# A nanobody against a Microcella DUF3024 protein

The surface this nanobody covers is a mix of helices, strands and loops, where tryptophans and leucines lie among acidic side chains and arginines. It belongs to the target, a DUF3024 domain-containing protein from Microcella. All structures and outcomes here are computed predictions, not laboratory measurements.

Target sequence: MPIPPDDLLTIGAWARDRVPPAHRAEWRIECEIESRHVTLVEVRSPSNDPGGAWTRSPLVRLRYTGTTALWSIYWRDDRGAFHRYAPFPPTASIGAVLERLDALDDPLLWG

Starting nanobody: EVQLVESGGGLVQAGGSLRLSCAASGSILGIFANRWYRQAPGKQRELVASITGGGRTDYVDSVKGRFTISRDNAENTLYLQMNSLKPEDTAVYYCWDPLGARRGSNYWGQGTQVTVSS

Predicted starting complex, target first:
């Protein structure tokens, strides 16, 4: 079962609002959307190479399990692997997920 | 590289006020929660105040009504306004951002000393 389109819109708006307009020329949070998850990615302009590729650093991954219609949070370790964030139980509400990301300061969550 | 630089600490009489600032470079504050912590000599570092990415604030009970956390996203700066200071507020105060470690830097700044004399 696919990710609900309204949930994708909600995540996208949340991600866009993370970076104030004054900084969006050099910093963005983007959504990499796959069939069963959305990866939030920090995107930064190259400081020493104006024509170079922008750097992309995955922050967290939100996985949608279609059979249960529940969202889970996955954190990224320092080697780039994603692991389920066990302290947050799977939940149906994307709003609750984003609120937890907004408030959560657990070192595991950011890798 | 990500750097967090705290400032605004100092020596102040009980009842006085200080405003701490934390300037961030190499990272954007406010993507997730930002926090102020403090550490008194011989004690563990403790949470003082938190502000979510969306701007909701929370405080430890001992500072509620006296301290105010805020963030200026355009200036990429976190603040802690400290009023009605007491000797027990004496500590090194640290700014915290969860994204620092992901870029090979500290979650924490160097700290700024706050000393409240009676």
């Amino acid at each position: 079962m696919p990710i609900p389109p309204d949930d994708l819109l909600t995540i996208g708006a949340w991600a866009r609002d993370r970076v104030p307009p004054a900084h969006r020329a050099e910093w963005r949070i983007e959504c990499e959307i796959e069939s069963r998850h959305v990866t939030l990615v920090e995107v930064r302009s190259p400081s020493n190479d104006p024509g170079g590729a922008w750097t992309r650093s995955p922050l967290v991954r939100l996985r949608y399990t279609g059979t249960t219609a529940l969202w889970s949070i996955y954190w990224r370790d320092d080697r780039g692997a994603f692991h389920r964030y066990a302290p947050f139980p799977p939940t149906a509400s994307i709003g609750a997920v984003l609120e937890r990301l907004d408030a959560l300061d657990d070192p595991l969550l950011w890798g | 590289e990500v750097q967090l630089v705290e400032s605004g600490g100092g020596l102040v009489q009980a009842g006085g006020s200080l405003r701490l600032s934390c300037a961030a470079s190499g990272s954007i504050l406010g993507i997730f929660a930002n926090r102020w912590y403090r550490q008194a000599p011989g004690k563990q570092r403790e949470l003082v105040a938190s502000i979510t990415g969306g701007g909701r604030t929370d405080y430890v009970d001992s500072v509620k009504g006296r301290f105010t956390i805020s963030r200026d996203n355009a200036e990429n700066t976190l603040y802690l306004q400290m009023n009605s200071l007491k000797p027990e507020d004496t500590a090194v105060y640290y700014c915290w951002d969860p994204l620092g470690a992901r870029r090979g830097s500290n979650y924490w700044g160097q700290g700024t000393q706050v000393t409240v004399s009676s």

Residues are numbered sequentially along each chain, not by an antibody scheme. Every change is made in the binder, and each mutant is compared with the working design, the best so far.

## The target's acidic side chains and Leu59

Which binds more tightly, the starting design or a mutant with Ile31 to Trp and Arg103 to Asp?

Result: The starting design is predicted to. Ile31 in CDR1 rests against the target's Arg18 and Ile29, while Arg103 in CDR3 forms a salt bridge with its Glu42. The mutant cannot be placed reliably. Tryptophan may be too bulky, or aspartate may repel that glutamate.

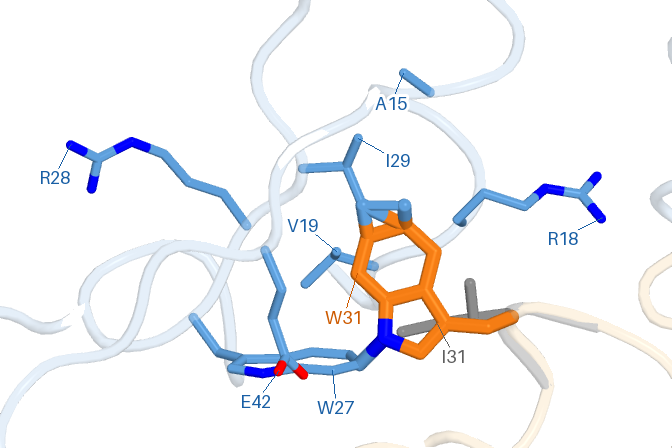
Ile31 to Trp near the target's Arg18, Trp27 and Ile29, with the old side chain gray, the new one orange and target residues blue. These views use one predicted model apiece and draw its polar contacts as dashes; the text follows the consensus of the predictions, so the two can differ.

Should I worry that Arg35 to Ala and Gly54 to Ser might wreck binding?

Result: No, predicted binding improves, and this becomes the working design. Ala35 in CDR1 gives up a salt bridge with the target's Asp105. Ser54 in CDR2 keeps glycine's backbone hydrogen bond to the target's Asp102 and adds one from its hydroxyl. That bond may outweigh the loss, though neither change is tested alone.

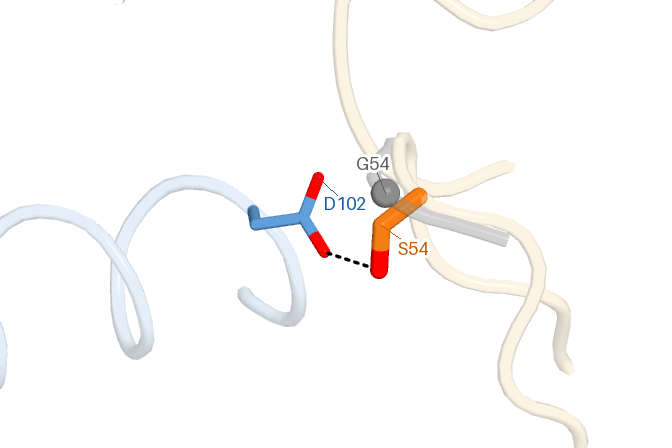
Gly54 to Ser beside the target's Asp102.

Do Gly30 to Ser and Leu99 to Tyr hurt binding?

Result: Yes, predicted binding is far worse. Gly30 in CDR1 only grazes the target's Arg18, and Leu99 in CDR3 sits against its Leu59. The mutant has no dependable pose. A large ring could crowd the leucine contact, or the loop could need glycine's flexibility.

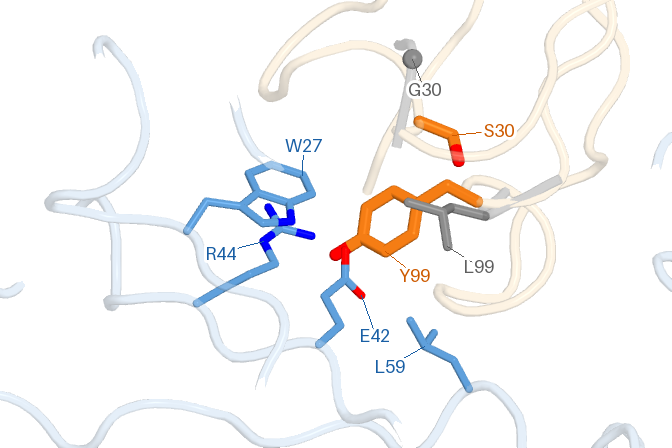
Leu99 to Tyr and Gly30 to Ser, laid onto the earlier design's pose, with the target's Trp27, Glu42, Arg44 and Leu59.

Compare Leu99 to Asn with the working design: which holds the target better?

Result: The working design is expected to. Asparagine is close to leucine in size but polar, and this mutant cannot be positioned with confidence either. An amide is probably a poor partner for the target's hydrophobic Leu59.

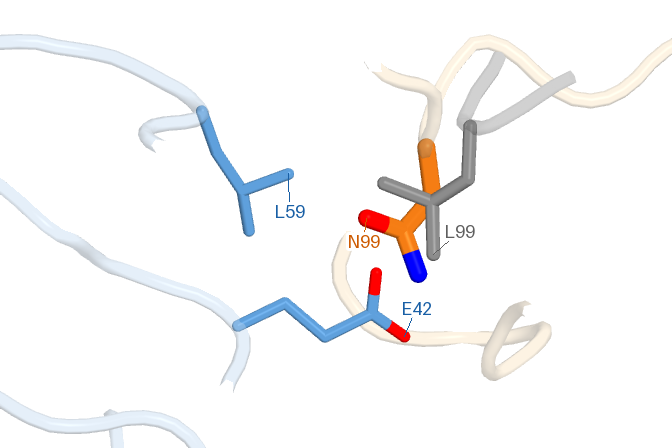
Leu99 to Asn near the target's Glu42 and Leu59.

## Around the target's Trp27 and Asp102

Is Ile28 to Tyr a cause for concern?

Result: No, it should enhance binding in the model, and it is carried forward. Ile28 in CDR1 lies against the target's His23 and Trp27. Tyrosine keeps both contacts and reaches the target's Arg44, while the binder's Ile31 gains contact with the target's Leu59. A broad ring seems to suit these flat side chains.

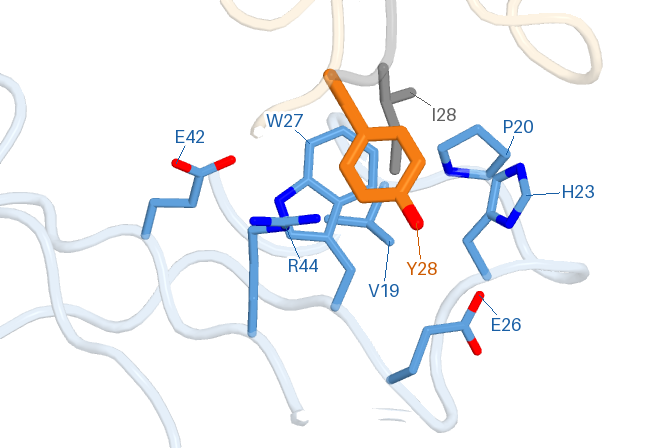
Ile28 to Tyr among the target's His23, Trp27 and Arg44.

Do Thr52 to Asp and Pro98 to Arg weaken binding?

Result: Yes, the predicted loss is large. Thr52 in CDR2 hydrogen bonds to the target's Asp102 and nestles against that residue and Ala103, while Pro98 in CDR3 leans on the target's Trp110. No trustworthy pose emerges for the mutant. Placing one aspartate beside another could be costly, as could replacing a compact ring with a long, charged chain.

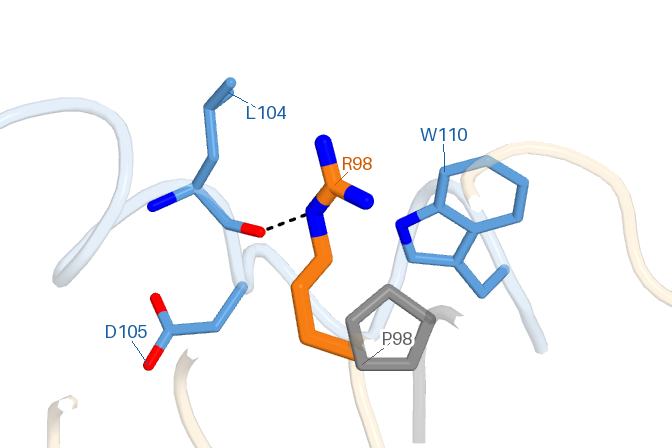
Pro98 to Arg near the target's Leu104, Asp105 and Trp110.

Which binds more tightly, the Thr52 to His mutant or the working design?

Result: The prediction favors the working design. Histidine still touches the target's Asp102 and Ala103 but loses the hydrogen bond, and the binder's Arg56 loses a salt bridge with the same aspartate. The binder's Ser50 gains a hydrogen bond to the target's Asp105, apparently without making up the difference. Threonine's small hydroxyl-bearing side chain seems the better fit.

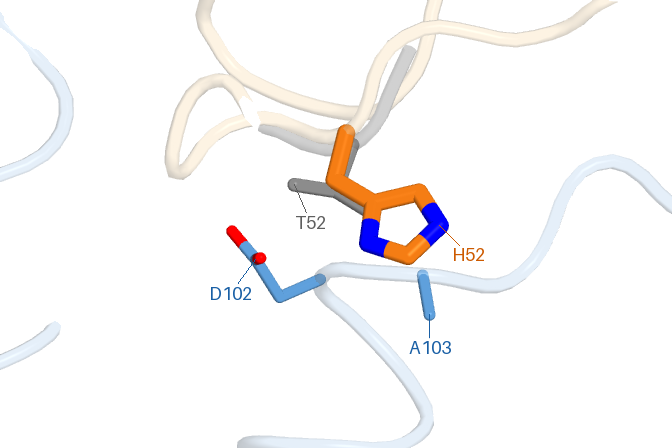
Thr52 to His beside the target's Asp102 and Ala103.

Should I worry about Leu99 to Phe?

Result: Yes, binding is predicted to worsen. Phenylalanine meets the target's Leu59 just as leucine does, so the contacts do not explain the drop. Taken with the asparagine mutant, it suggests that this position needs leucine's shape as well as its hydrophobicity.

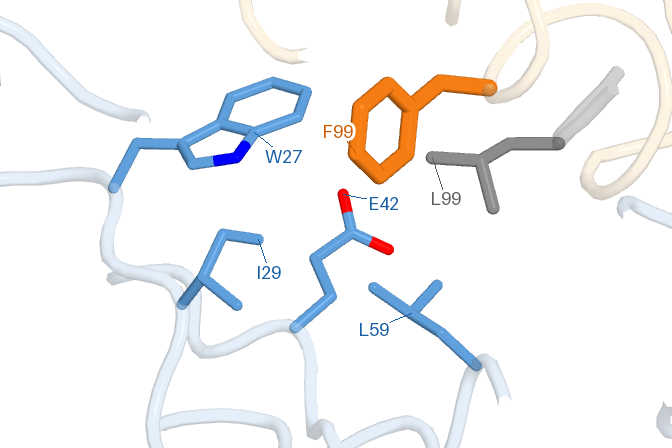
Leu99 to Phe near the target's Trp27, Ile29 and Leu59.

Do Gly26 to Ala and Ile31 to Val hurt binding?

Result: Yes, modelled binding is weaker. Ala26 in CDR1 keeps the backbone hydrogen bond to the target's Arg44. Val31 still touches the target's Trp27 and Ile29, but loses its Leu59 and trades a backbone hydrogen bond to its Arg18 for simple packing. Either change could be responsible.

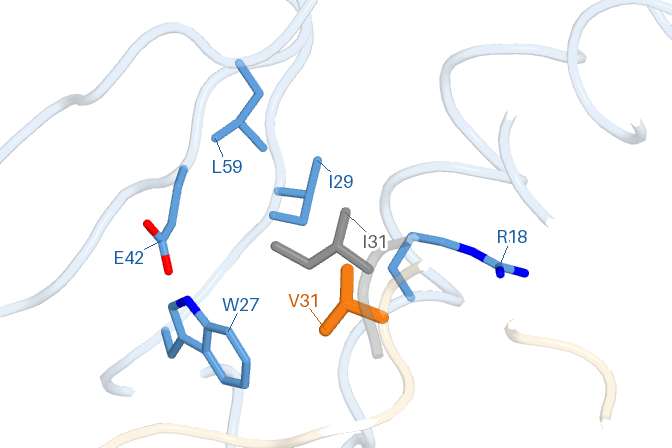
Ile31 to Val among the target's Arg18, Trp27, Ile29 and Leu59.

## The target's Asp105, Arg18 and Trp110

Compare Ala35 to Lys plus Arg103 to Tyr with the working design: which binds more tightly?

Result: The mutant is predicted to, and it becomes the working design. Neither Ala35 nor, by now, Arg103 makes a lasting contact. Lys35 restores a salt bridge with the target's Asp105, and Tyr103 hydrogen bonds to its Glu42 without putting a positive charge near its Arg44. The binder's Tyr107 also gains contact with the target's Pro107. Both changes plausibly contribute.

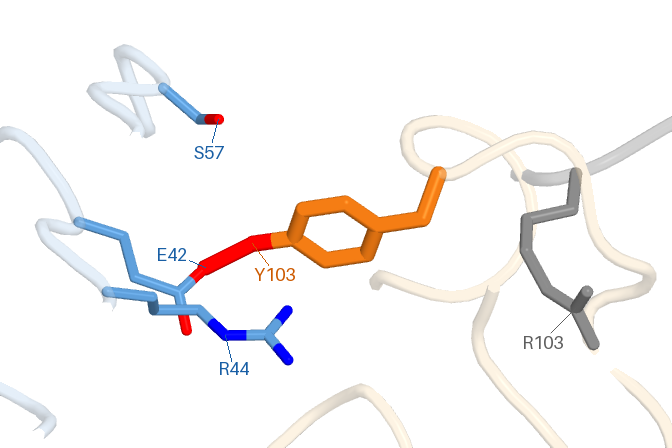
Arg103 to Tyr near the target's Glu42, Arg44 and Ser57, with the old binder laid onto the new pose.

Could Ile31 to Val with Thr52 to His wreck binding?

Result: Yes, binding is expected to be much worse. Val31 loses the target's Arg18 and Leu59, and His52 again lacks the hydrogen bond to its Asp102. The binder's Phe32 and Ala33 also let go of the target's Leu104, breaking a backbone hydrogen bond. His52 is already unfavorable alone, but valine's share is unknown.

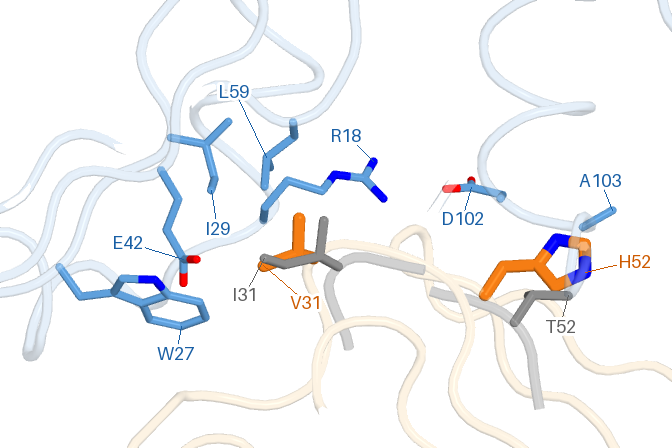
Ile31 to Val and Thr52 to His, with the target's Arg18, Trp27, Ile29, Asp102 and Ala103.

Do Gly30 to Glu and Ile31 to Asp harm binding?

Result: Yes, severely, according to the prediction. Acidic residues might seem to suit the target's nearby Arg18, but the mutant finds no reliable pose. Ile31 lies against the target's Trp27, Ile29 and Leu59, where a charge is probably unwelcome. Losing Gly30 may matter too.

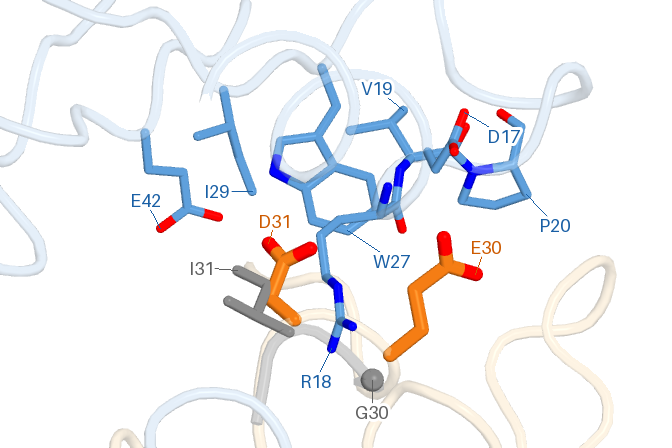
Ile31 to Asp and Gly30 to Glu, laid onto the earlier design's pose, near the target's Arg18, Trp27 and Ile29.

Which holds the target better, the working design or a mutant with Pro98 to Ala and Leu99 to Phe?

Result: The working design, by a wide predicted margin. Both original residues touch the target's Trp110. Ala98 only brushes it, and Phe99 leaves it, spreading across the target's Trp27, Ile29, Glu42 and Leu59. The binder's Phe32 and Ala33 again lose the target's Leu104, suggesting that the new contacts come at the expense of fit elsewhere.

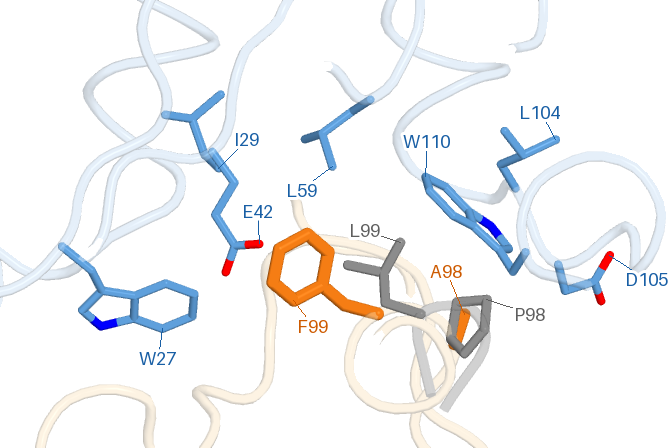
Leu99 to Phe and Pro98 to Ala, with the target's Trp27, Leu59, Leu104 and Trp110.

Should I be wary of combining Ile31 to Val and Pro98 to Ala?

Result: No, predicted binding improves, and both changes are kept. Val31 loses the target's Ile29 and Leu59 but packs against its Arg18 and Trp27, keeping the backbone hydrogen bond to that arginine. Ala98 replaces proline's packing on the target's Trp110 with a backbone hydrogen bond, though the binder's Tyr107 loses its contacts. Both changes also appear in losing mutants, so their value seems to depend on their partners.

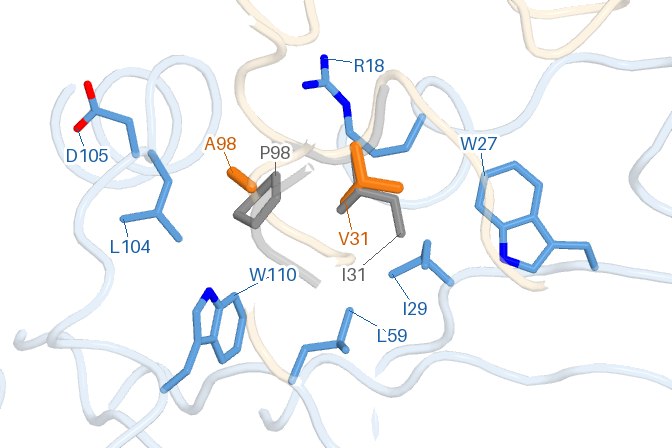
Ile31 to Val and Pro98 to Ala, with the target's Arg18, Trp27, Leu104 and Trp110.

## Along CDR1 and CDR3

Do Tyr28 to Ser and Phe32 to Val hurt binding?

Result: Yes, computed binding falls sharply. Tyr28 covers the target's His23 and Trp27, while Phe32 sits among its Leu101, Leu104 and Trp110. With both CDR1 rings gone, no pose can be trusted. The smaller side chains probably leave these surfaces uncovered, although the two effects cannot be separated.

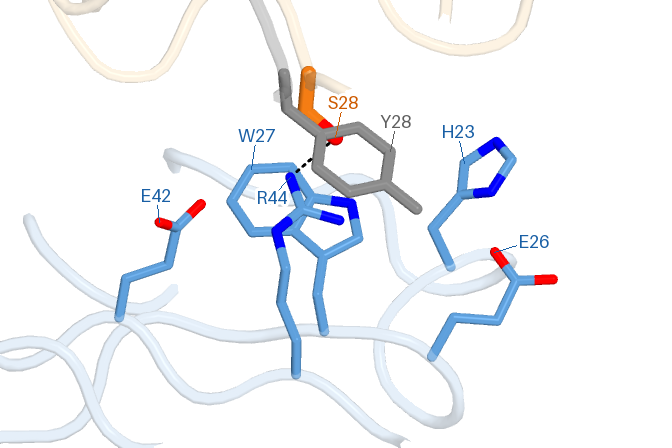
Tyr28 to Ser near the target's His23, Trp27 and Arg44.

Compare Ala101 to Ile with the working design: which binds more tightly?

Result: The working design is predicted to. Isoleucine turns a glancing CDR3 contact with the target's Trp110 into real packing. However, the binder's neighboring Arg102 loses its salt bridge with the target's Glu42 and ends up near the target's Arg76. Trading attraction for repulsion may cost more than the packing gains.

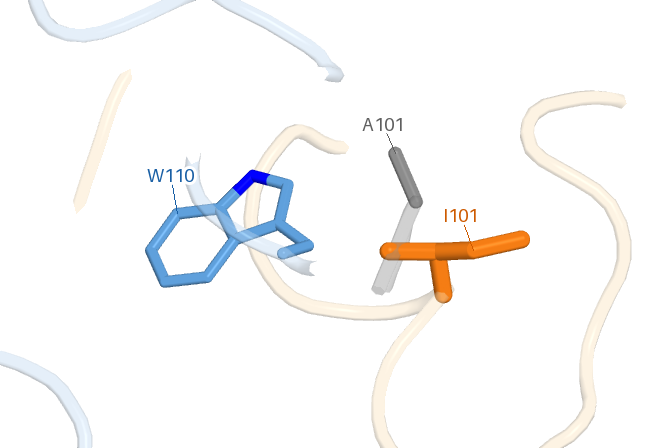
Ala101 to Ile beside the target's Trp110.

Should I worry about Gly26 to Ser and Ser27 to Phe?

Result: Yes, predicted binding is far weaker. Ser26 keeps the backbone hydrogen bond to the target's Arg44, and position 27 merely swaps a faint contact with that arginine for one with the target's Trp27. Further along CDR1, Val31 and Phe32 gain hydrophobic contacts, but Phe32 and Ala33 lose the target's Leu104. The loop may be settling into a poorer position.

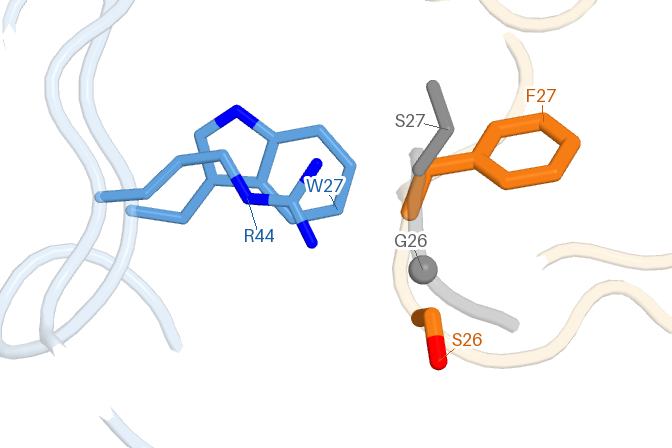
Gly26 to Ser and Ser27 to Phe near the target's Trp27 and Arg44.

## What this target wants from a binder

The best design carries Ile28 to Tyr, Ile31 to Val, Arg35 to Lys, Gly54 to Ser, Pro98 to Ala and Arg103 to Tyr. It is predicted to bind far better than the starting nanobody, and its interface is modelled with confidence.

Final sequence: EVQLVESGGGLVQAGGSLRLSCAASGSYLGVFANKWYRQAPGKQRELVASITGSGRTDYVDSVKGRFTISRDNAENTLYLQMNSLKPEDTAVYYCWDALGARYGSNYWGQGTQVTVSS

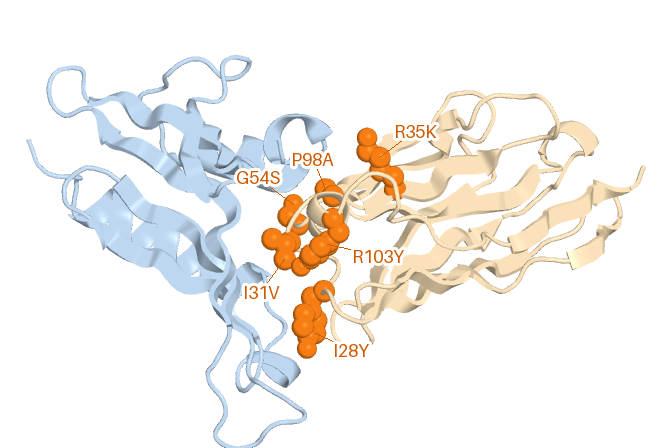
The whole final complex, with the target pale blue, the binder pale orange and side chains that differ from the start as orange spheres.

The predictions favor a largely hydrophobic CDR1: an aromatic ring at binder position 28 for the target's His23 and Trp27, a branched nonpolar residue at 31, and Phe32 against the target's Leu101, Leu104 and Trp110. In CDR3 they favor leucine at 99 for the target's Leu59, and small residues at 98 and 101 beside its Trp110.

The favored polar contacts center on the target's acids. Its Asp102 takes hydrogen bonds from the binder's Thr52, Ser54 and Gly53 backbone, its Asp105 pairs with the binder's Lys35, and its Glu42 with the binder's Arg102. Tyr103 is retained but has no steady contact in the final model.

The predictions argue against asparagine or aromatic rings at binder position 99, histidine at 52 and isoleucine at 101. Acids at 31 or 52 and replacements for Gly26 or Gly30 also look risky, though they are tried only alongside other changes. The backbone hydrogen bond from the binder's Ala33 to the target's Leu104 seems worth protecting, since the mutants seen to lose it all fare far worse, even while gaining contacts elsewhere.